# Reshaping a nanobody against a bacterial histidine kinase

The target is a signal transduction histidine kinase from Pseudomonadota, possibly a single domain of it.

Target sequence: MRNGLRALATAVALTLAAPAAAEEPSATVDEVIAKVLEAAKFLHDKGQAGFSDFNNSARWVWKDSYVFVFSCRDDRMIAHPLRPDLVGRPILQMEDEKGTMLFQDLCAAGEGAGGGWVEYWWPRPGEAKASRKISYTQSTQVSFQPDVRVAAGIYDDSMTVEQLDARAERAVMPQKDAP

Starting nanobody, numbered sequentially rather than by an antibody scheme: QVQLVESGGGLVQAGDSLRLSCAASGRDSDYLAMGWFRQALGKEREFVAVIRRSSGRTYYTDSVKGRFTISRDNAKNTVYLQMNSLKPEDTAVYYCARASGNIVLLGKDEADYDYWGQGTQVTVSS

Backbone model:
Amino acid sequence: MRNGLRALATAVALTLAAPAAAEEPSATVDEVIAKVLEAAKFLHDKGQAGFSDFNNSARWVWKDSYVFVFSCRDDRMIAHPLRPDLVGRPILQMEDEKGTMLFQDLCAAGEGAGGGWVEYWWPRPGEAKASRKISYTQSTQVSFQPDVRVAAGIYDDSMTVEQLDARAERAVMPQKDAP
Amino acid sequence: QVQLVESGGGLVQAGDSLRLSCAASGRDSDYLAMGWFRQALGKEREFVAVIRRSSGRTYYTDSVKGRFTISRDNAKNTVYLQMNSLKPEDTAVYYCARASGNIVLLGKDEADYDYWGQGTQVTVSS
Repeated sequence: MRNGLRALATAVALTLAAPAAAEEPSATVDEVIAKVLEAAKFLHDKGQAGFSDFNNSARWVWKDSYVFVFSCRDDRMIAHPLRPDLVGRPILQMEDEKGTMLFQDLCAAGEGAGGGWVEYWWPRPGEAKASRKISYTQSTQVSFQPDVRVAAGIYDDSMTVEQLDARAERAVMPQKDAP
Repeated sequence: QVQLVESGGGLVQAGDSLRLSCAASGRDSDYLAMGWFRQALGKEREFVAVIRRSSGRTYYTDSVKGRFTISRDNAKNTVYLQMNSLKPEDTAVYYCARASGNIVLLGKDEADYDYWGQGTQVTVSS
């Protein structure tokens, strides 16, 4: 009876989720990690020629998440698909509504080999009011552009930064079996 | 709607001090930063100082560092600019500005601000 009602609700998502209807409302932690790692490799392989892709390509925007790119040494937003007004602007003194220096935190978190997660407040796509956002960031080597970071985030996740960092380390090093 | 009213301008001699005030009235939700800008005759309006609401951090243009201090009194909804060791080159109309919204970018560009006062004249004679 209940399962028949779910088949009747062609716009409702359960485990099956109707693909023609609403879609997943939020990006997942694993999707964000995978996208950031993909973006880091893309930029490493493409060099500076790859930067404009993150402003323009739907490849790096999905659900309520997107990849953005910045340089910690040059103190610049390099690419942001939803905020073209930030591209080229200094970022290290930017504050969220809680006074968090979010890009200083992102730069520090990206220094480690497994990258890292940072909590700050930022509007969801299409919203004016900021929500809790947790972004994963990784360094990537790009010729003639030092300290490049790629990042993407999720909203309203209850996991702590510590729990998310452990999860990111496992994803980055999947072939490292524990005996 | 927010209204900003500057006061404290005037004519002074080089080396003197002045304190400008900017009182805000009206609906005051989501205010993130207050700034001071100035415009000398025949020049573009330029950034002077900003104070961030949540952190209390302050930033200054280089030509006023060590001489000017921005501060606030949250109980009075007022921001101040203490201007010490004034020079003739500080002569300008001084504008108070308020940034509302969800994030504070740099606070150094006019585009970061939603509300502006009408300005107060500061004239520094030799």

All structures here, and the effect of every replacement, are computed predictions rather than measurements.

## The binder's CDR2 loop

What does Arg52→Gln do to the starting nanobody? It is predicted to destabilize the complex. Arg52 lies against the target's Glu95, forms a salt bridge with it and hydrogen-bonds to the backbone of target Gln93. Glutamine is shorter and uncharged, so it cannot keep the bridge, which may matter here. The variant has no reliable pose in which to check.

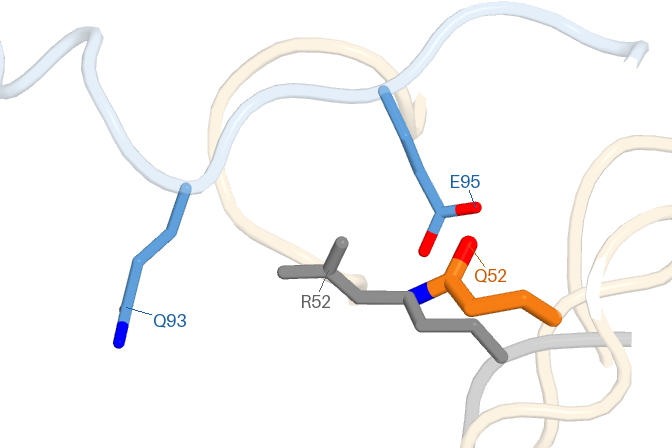
Arg52→Gln near target Gln93 and Glu95, with the old side chain gray, the new one orange and target residues blue, as in all the close-ups. Here and below, any dashes link polar atoms that lie close in one sampled model; some don't hold up in repeat predictions, and the text doesn't count them.

How does Tyr59→Ser fare? It ranks worse than the starting design, which stays in place. Tyr59 rests against the target's Gln93, and serine is probably too short to cover that surface, although the variant cannot be placed with confidence.

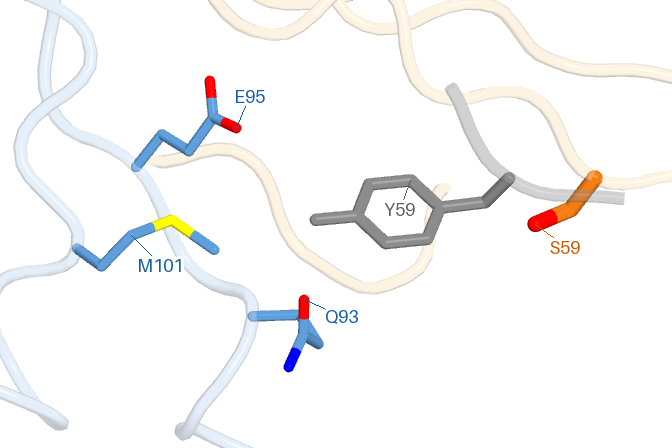
Tyr59→Ser near target Gln93, Glu95 and Met101.

## CDR3 and the neighbouring CDR2 contacts

What comes of Ile103→Phe? It is predicted to boost binding greatly, and this becomes the working design. In CDR3, isoleucine touches the target's Met94, Asp96 and Trp122. Phenylalanine keeps Met94 and Trp122, leaves Asp96 and reaches Arg83 and Leu86, so the larger ring seems to fill this mostly hydrophobic patch better. The binder's Tyr59 also gains a hydrogen bond to target Gln93.

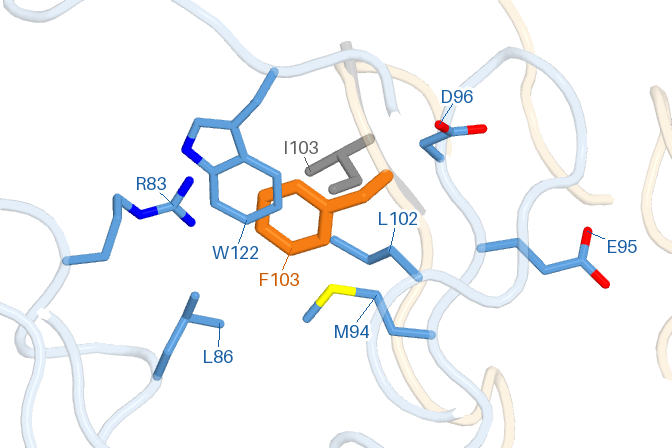
Ile103→Phe among target residues including Arg83, Leu86, Met94 and Trp122.

With Phe103 in place, what about Arg52→Leu + Ser54→Ala? The pair ranks far worse and is dropped. It removes the Arg52 salt bridge to target Glu95, along with side-chain hydrogen bonds from Arg52 and Ser54 to the backbone of target Gln93 and Glu97, respectively. No dependable pose emerges, and neither replacement can be singled out.

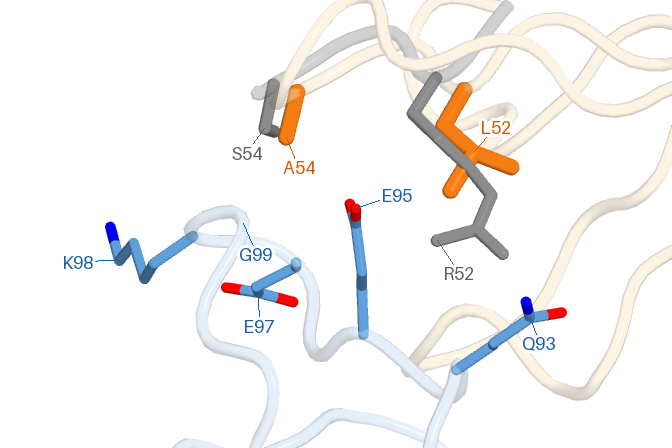
Arg52→Leu + Ser54→Ala near target Gln93, Glu95, Glu97 and Lys98.

What is the effect of Asp112→Ser? A large destabilization of the complex is predicted, so Asp112 stays. This CDR3 residue forms a salt bridge with the target's Arg89, as does the binder's Asp109. The variant's position is uncertain, but the result suggests that a small neutral hydroxyl cannot stand in for the carboxylate.

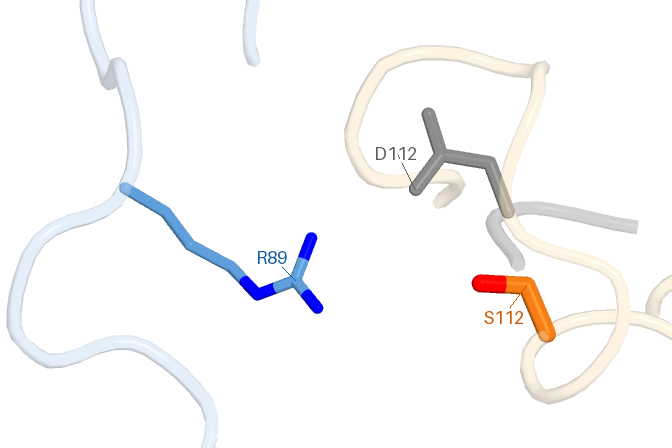
Asp112→Ser beside target Arg89.

Where does Arg57→Tyr + Asn102→Val lead? It is predicted to diminish binding sharply and is set aside. Arg57 pairs with target Glu95, hydrogen-bonds to the Gly99 backbone and lies against Met101. The binder's Asn102 touches target Pro123 and bonds to the backbone of Glu97 and Ala128. Losing the positive charge is a plausible cause, but with two changes and no trustworthy pose it remains a guess.

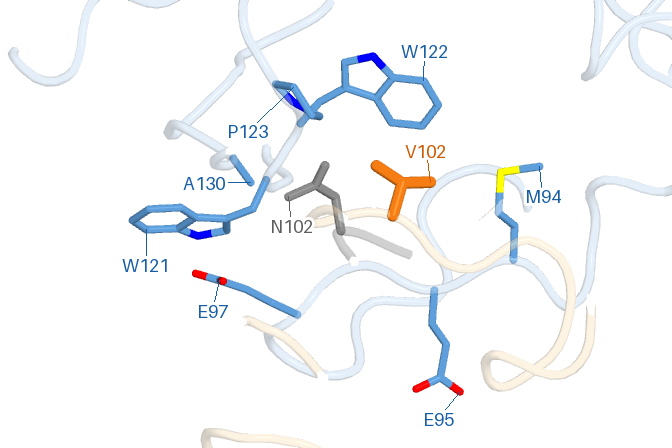
Asn102→Val near target Glu97, Trp122, Pro123 and Ala130.

How does Ser55→Arg + Asp112→Gln compare? It ranks far below the working design and yields no convincing pose. Ser55 normally hydrogen-bonds to target Glu95, where arginine may be too bulky, while glutamine removes the charge facing target Arg89. The outcome agrees with Asp112→Ser, so it says little about position 55 alone.

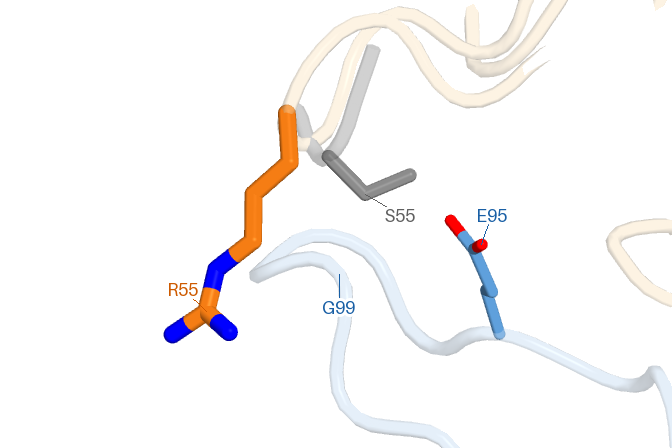
Ser55→Arg near target Glu95 and Gly99, with the variant laid onto the earlier design's pose.

What does Arg52→Gln do now that Phe103 is present? It is predicted to destabilize the complex severely, and the working design stands. Once more the variant cannot be placed reliably. Glutamine appears a poor substitute for arginine's contacts with target Gln93 and Glu95 in both backgrounds.

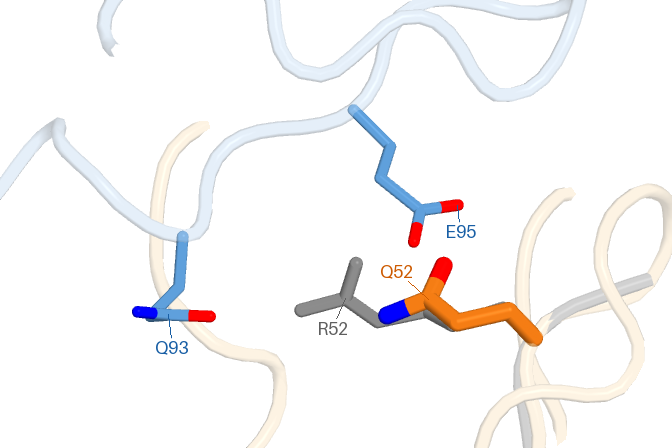
Arg52→Gln near target Gln93 and Glu95, with the variant laid onto the earlier design's pose.

## Around the target's Gln93 and Glu97

What follows from Tyr59→Phe + Leu106→Tyr? The ranking is essentially unchanged, and the pair is not kept. Phe59 lacks the hydroxyl that bonds to target Gln93 but still rests against that residue. Tyr106 touches Gln93 just as leucine does. Unless the two effects cancel, that hydrogen bond is dispensable.

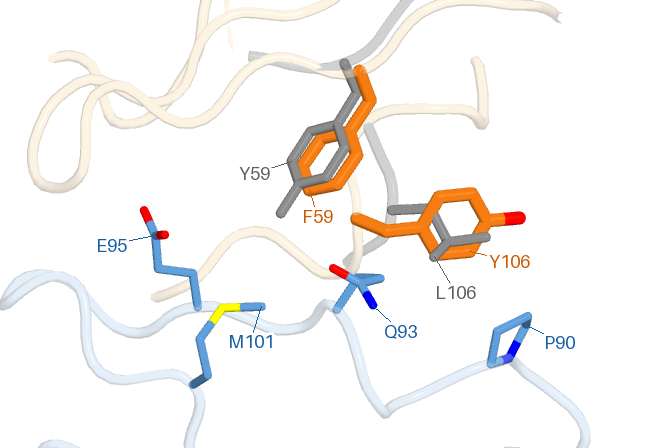
Tyr59→Phe + Leu106→Tyr near target Pro90, Gln93, Glu95 and Met101.

And Tyr59→Ser in the working design? It is predicted to diminish binding, so tyrosine stays. Serine makes no lasting contact with the target, and the binder's Ser54 also loses its packing against target Lys98. Taken with the phenylalanine variant, this suggests that the ring at 59 matters more than its hydroxyl.

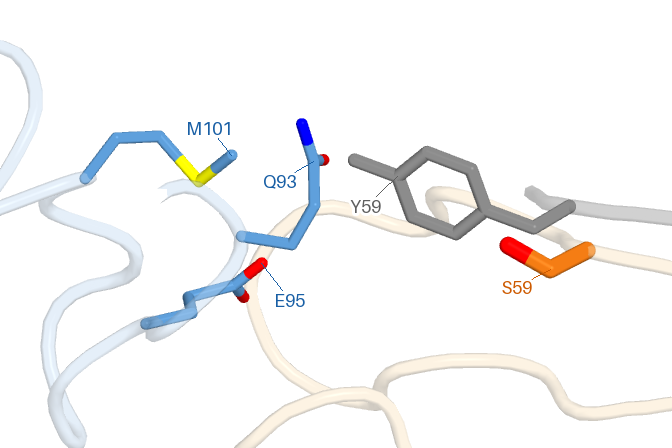
Tyr59→Ser near target Gln93, Glu95 and Met101.

How does Ser54→Ala + Asn102→Ala + Leu106→Asp turn out? It ranks far better, and all three replacements enter the working design. Ala54 still touches target Lys98 but loses the hydrogen bond to Glu97. Ala102 keeps its backbone bond to Glu97 and its contact with Pro123, giving up the bond to Ala128. Asp106 only grazes target Pro90 and Gln93, and the binder's Tyr59 loses its bond to Gln93. These thinner contacts do not explain the gain, and no single replacement can take the credit.

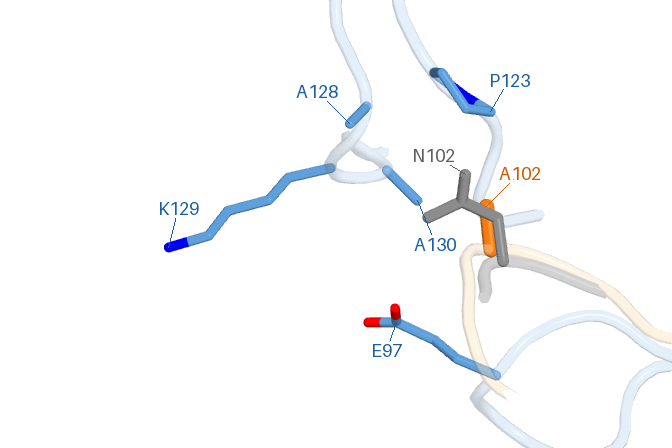
Asn102→Ala near target Glu97, Pro123, Ala128 and Ala130.

## Both loops along the target's Met94 and Glu95

What happens with Ala54→Phe + Ser55→Asn + Leu105→Phe? The combination is predicted to destabilize the complex markedly and is not adopted. Phe54 spreads over target Glu97, Lys98 and Gly99, Asn55 keeps the bond to Glu95, and Phe105 touches Leu86, Arg89 and Met94 as leucine does. The binder's Asp106 settles against target Gln93 while Tyr59 leaves it. Larger side chains may crowd CDR2, but the contacts show no clear cause.

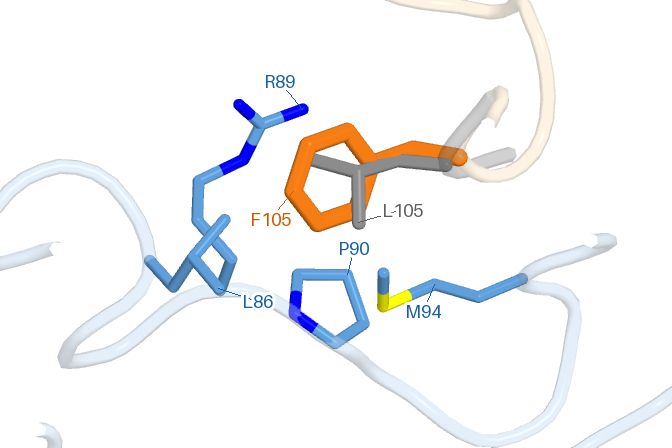
Leu105→Phe near target Leu86, Arg89, Pro90 and Met94.

What about Arg57→Ala + Leu105→Lys + Asp114→Tyr? Predicted binding is greatly diminished, leaving the working design as it is. Alanine removes the Arg57 salt bridge to target Glu95. Lysine brings a positive charge to where Leu105 meets the target's hydrophobic Leu86 and Met94 and its positive Arg89. The binder's Asp114 has no consistent target contact to lose. The first two changes are the likelier causes, though no pose is firm enough to tell.

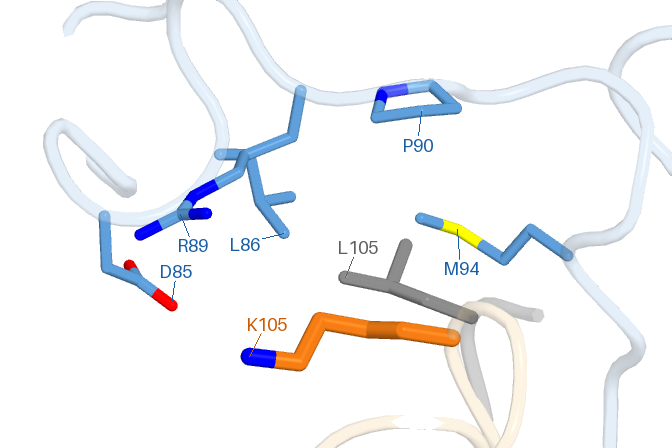
Leu105→Lys near target Asp85, Leu86, Arg89 and Met94.

What does Arg52→Ser + Ala102→Phe + Asp106→Asn bring? It ranks about level with the working design and is not carried forward. The binder shifts, with Ser52 hydrogen-bonding to target Glu95, Asn106 touching Gln93, and Phe102 lying against Arg83, Trp122 and Pro123 without the backbone bond to Glu97. The binder's Phe103 leaves target Arg83 and Leu86 for packing and a backbone bond with Glu95, while Val104 meets Gln93 and Tyr59 leaves it. Gains and losses seem to balance, even without the Arg52 salt bridge.

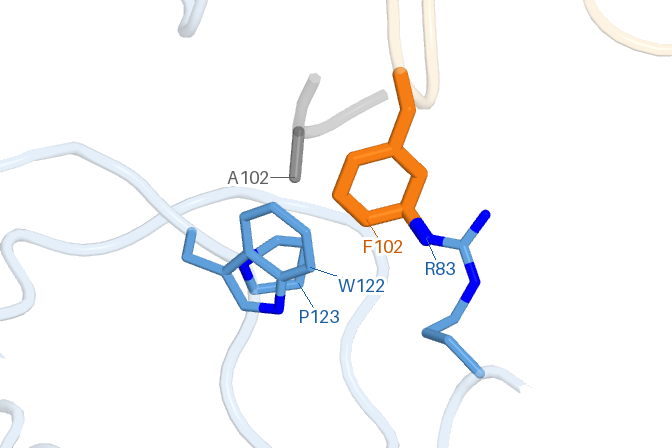
Ala102→Phe near target Arg83, Trp122 and Pro123, with the old binder laid onto the new pose.

How about Arg52→Ile + Ala102→Ser + Phe103→Ile? This design ranks much worse and is discarded. Ile52 keeps only packing against target Glu95. Ser102 trades the backbone bond with target Glu97 for bonds to Ala128 and Ala130. Ile103 returns to target Met94, Asp96 and Trp122, losing Arg83 and Leu86. Since phenylalanine alone brought a large gain at 103, its reversal probably contributes.

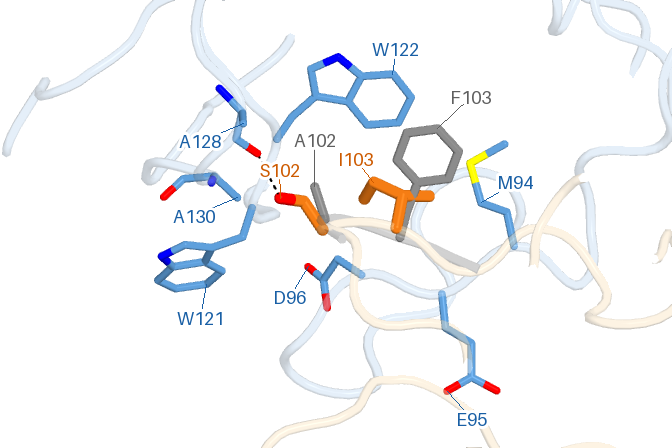
Ala102→Ser + Phe103→Ile near target Met94, Asp96, Trp122, Ala128 and Ala130.

What is the result of Arg52→Leu + Leu105→Phe? The pair is predicted to stabilize the complex and becomes the working design. Leu52 lies against target Glu95 without arginine's polar bonds. Phe105 keeps target Leu86, Arg89 and Met94 and adds a backbone hydrogen bond with Met94, while the binder's Tyr59 bonds to target Gln93 again. Neither replacement is isolated, and each appeared earlier in a design that ranked far worse. Leu52 and Ala54, which did poorly together then, now coexist, so the surrounding residues seem to matter.

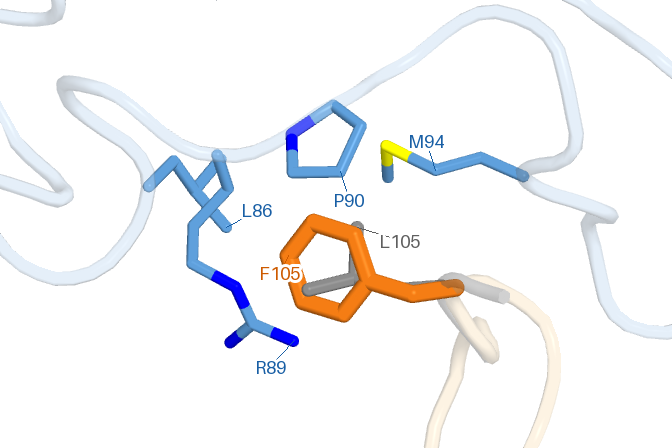
Leu105→Phe near target Leu86, Arg89, Pro90 and Met94.

What does Phe105→Val change? Predicted binding holds about steady, and Phe105 stays. Valine gives up packing on target Leu86 and Met94, touches Arg89 and Pro90, and keeps the backbone bond with Met94. The binder's Tyr59 goes from bonding with target Gln93 to resting against it. A smaller hydrophobic side chain apparently serves at 105, perhaps because the backbone does part of the work.

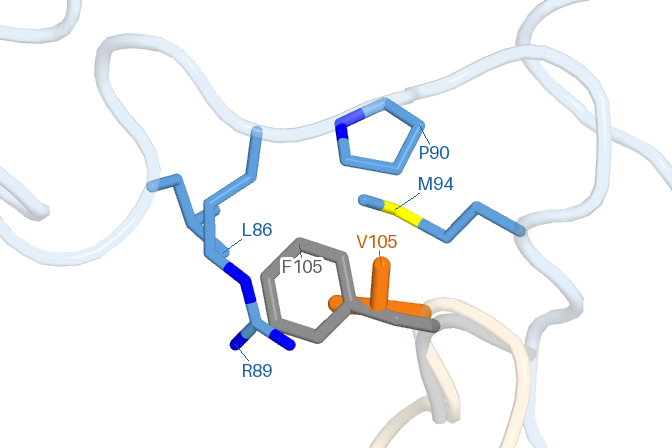
Phe105→Val near target Leu86, Arg89, Pro90 and Met94, with the old binder laid onto the new pose.

How does Leu52→Ile + Phe103→Ala perform? It is predicted to destabilize the complex heavily and is not kept. Isoleucine changes the shape of the side chain against target Glu95, and alanine removes the ring that spans Arg83, Leu86, Met94 and Trp122. The missing ring is the likelier cause, but the pose is unresolved and Ile52 may contribute.

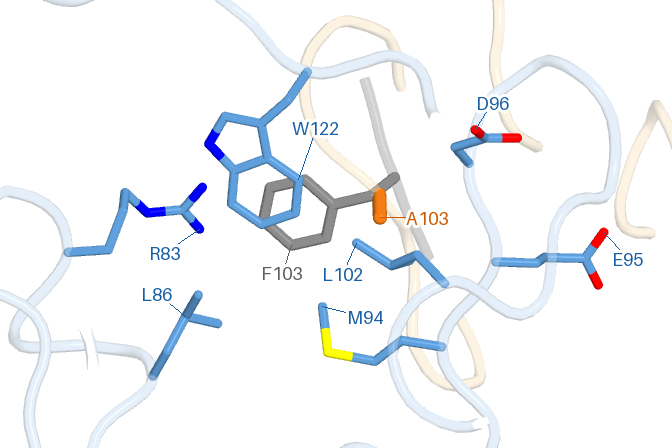
Phe103→Ala among target residues including Arg83, Leu86, Met94 and Trp122.

## The interface as a whole

The best design carries Arg52→Leu + Ser54→Ala + Asn102→Ala + Ile103→Phe + Leu105→Phe + Leu106→Asp. It ranks far better than the starting nanobody, and its interface is predicted with confidence.

Final sequence: QVQLVESGGGLVQAGDSLRLSCAASGRDSDYLAMGWFRQALGKEREFVAVILRASGRTYYTDSVKGRFTISRDNAKNTVYLQMNSLKPEDTAVYYCARASGAFVFDGKDEADYDYWGQGTQVTVSS

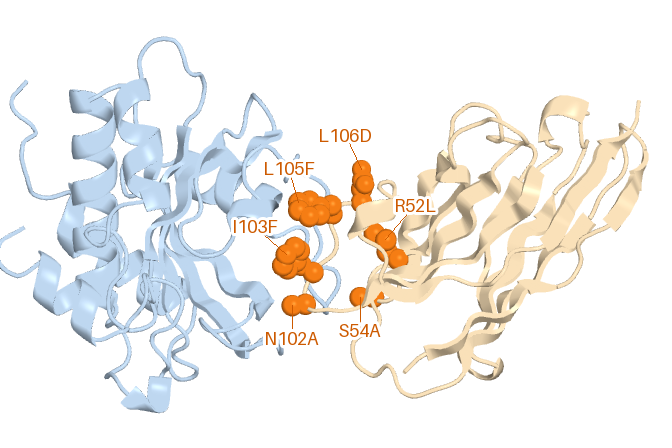
The final complex, with the target pale blue, the binder pale orange and the side chains that differ from the start as orange spheres.

In CDR3, the predictions favor phenylalanine at 103, against the target's Arg83, Leu86, Met94 and Trp122. They also favor a hydrophobic residue at 105, where valine does about as well as phenylalanine, and aspartate at 112, which joins Asp109 in pairing with target Arg89. Binder positions 102, 104 and 105 form backbone hydrogen bonds with target Glu97, Glu95 and Met94, respectively.

In CDR2, the favored design keeps Ser55 and Arg57 on target Glu95, though neither was changed alone, and an aromatic ring at 59 beside target Gln93. Position 52 depends on context, with leucine serving in the final design. Alanine at 54 and 102 and aspartate at 106 are supported as a group.

The predictions argue against glutamine at 52, serine at 59, a smaller side chain at 103 and a neutral one at 112. Bulk at 54 or 55, loss of Arg57 and lysine at 105 also call for caution, although they appear only alongside other replacements.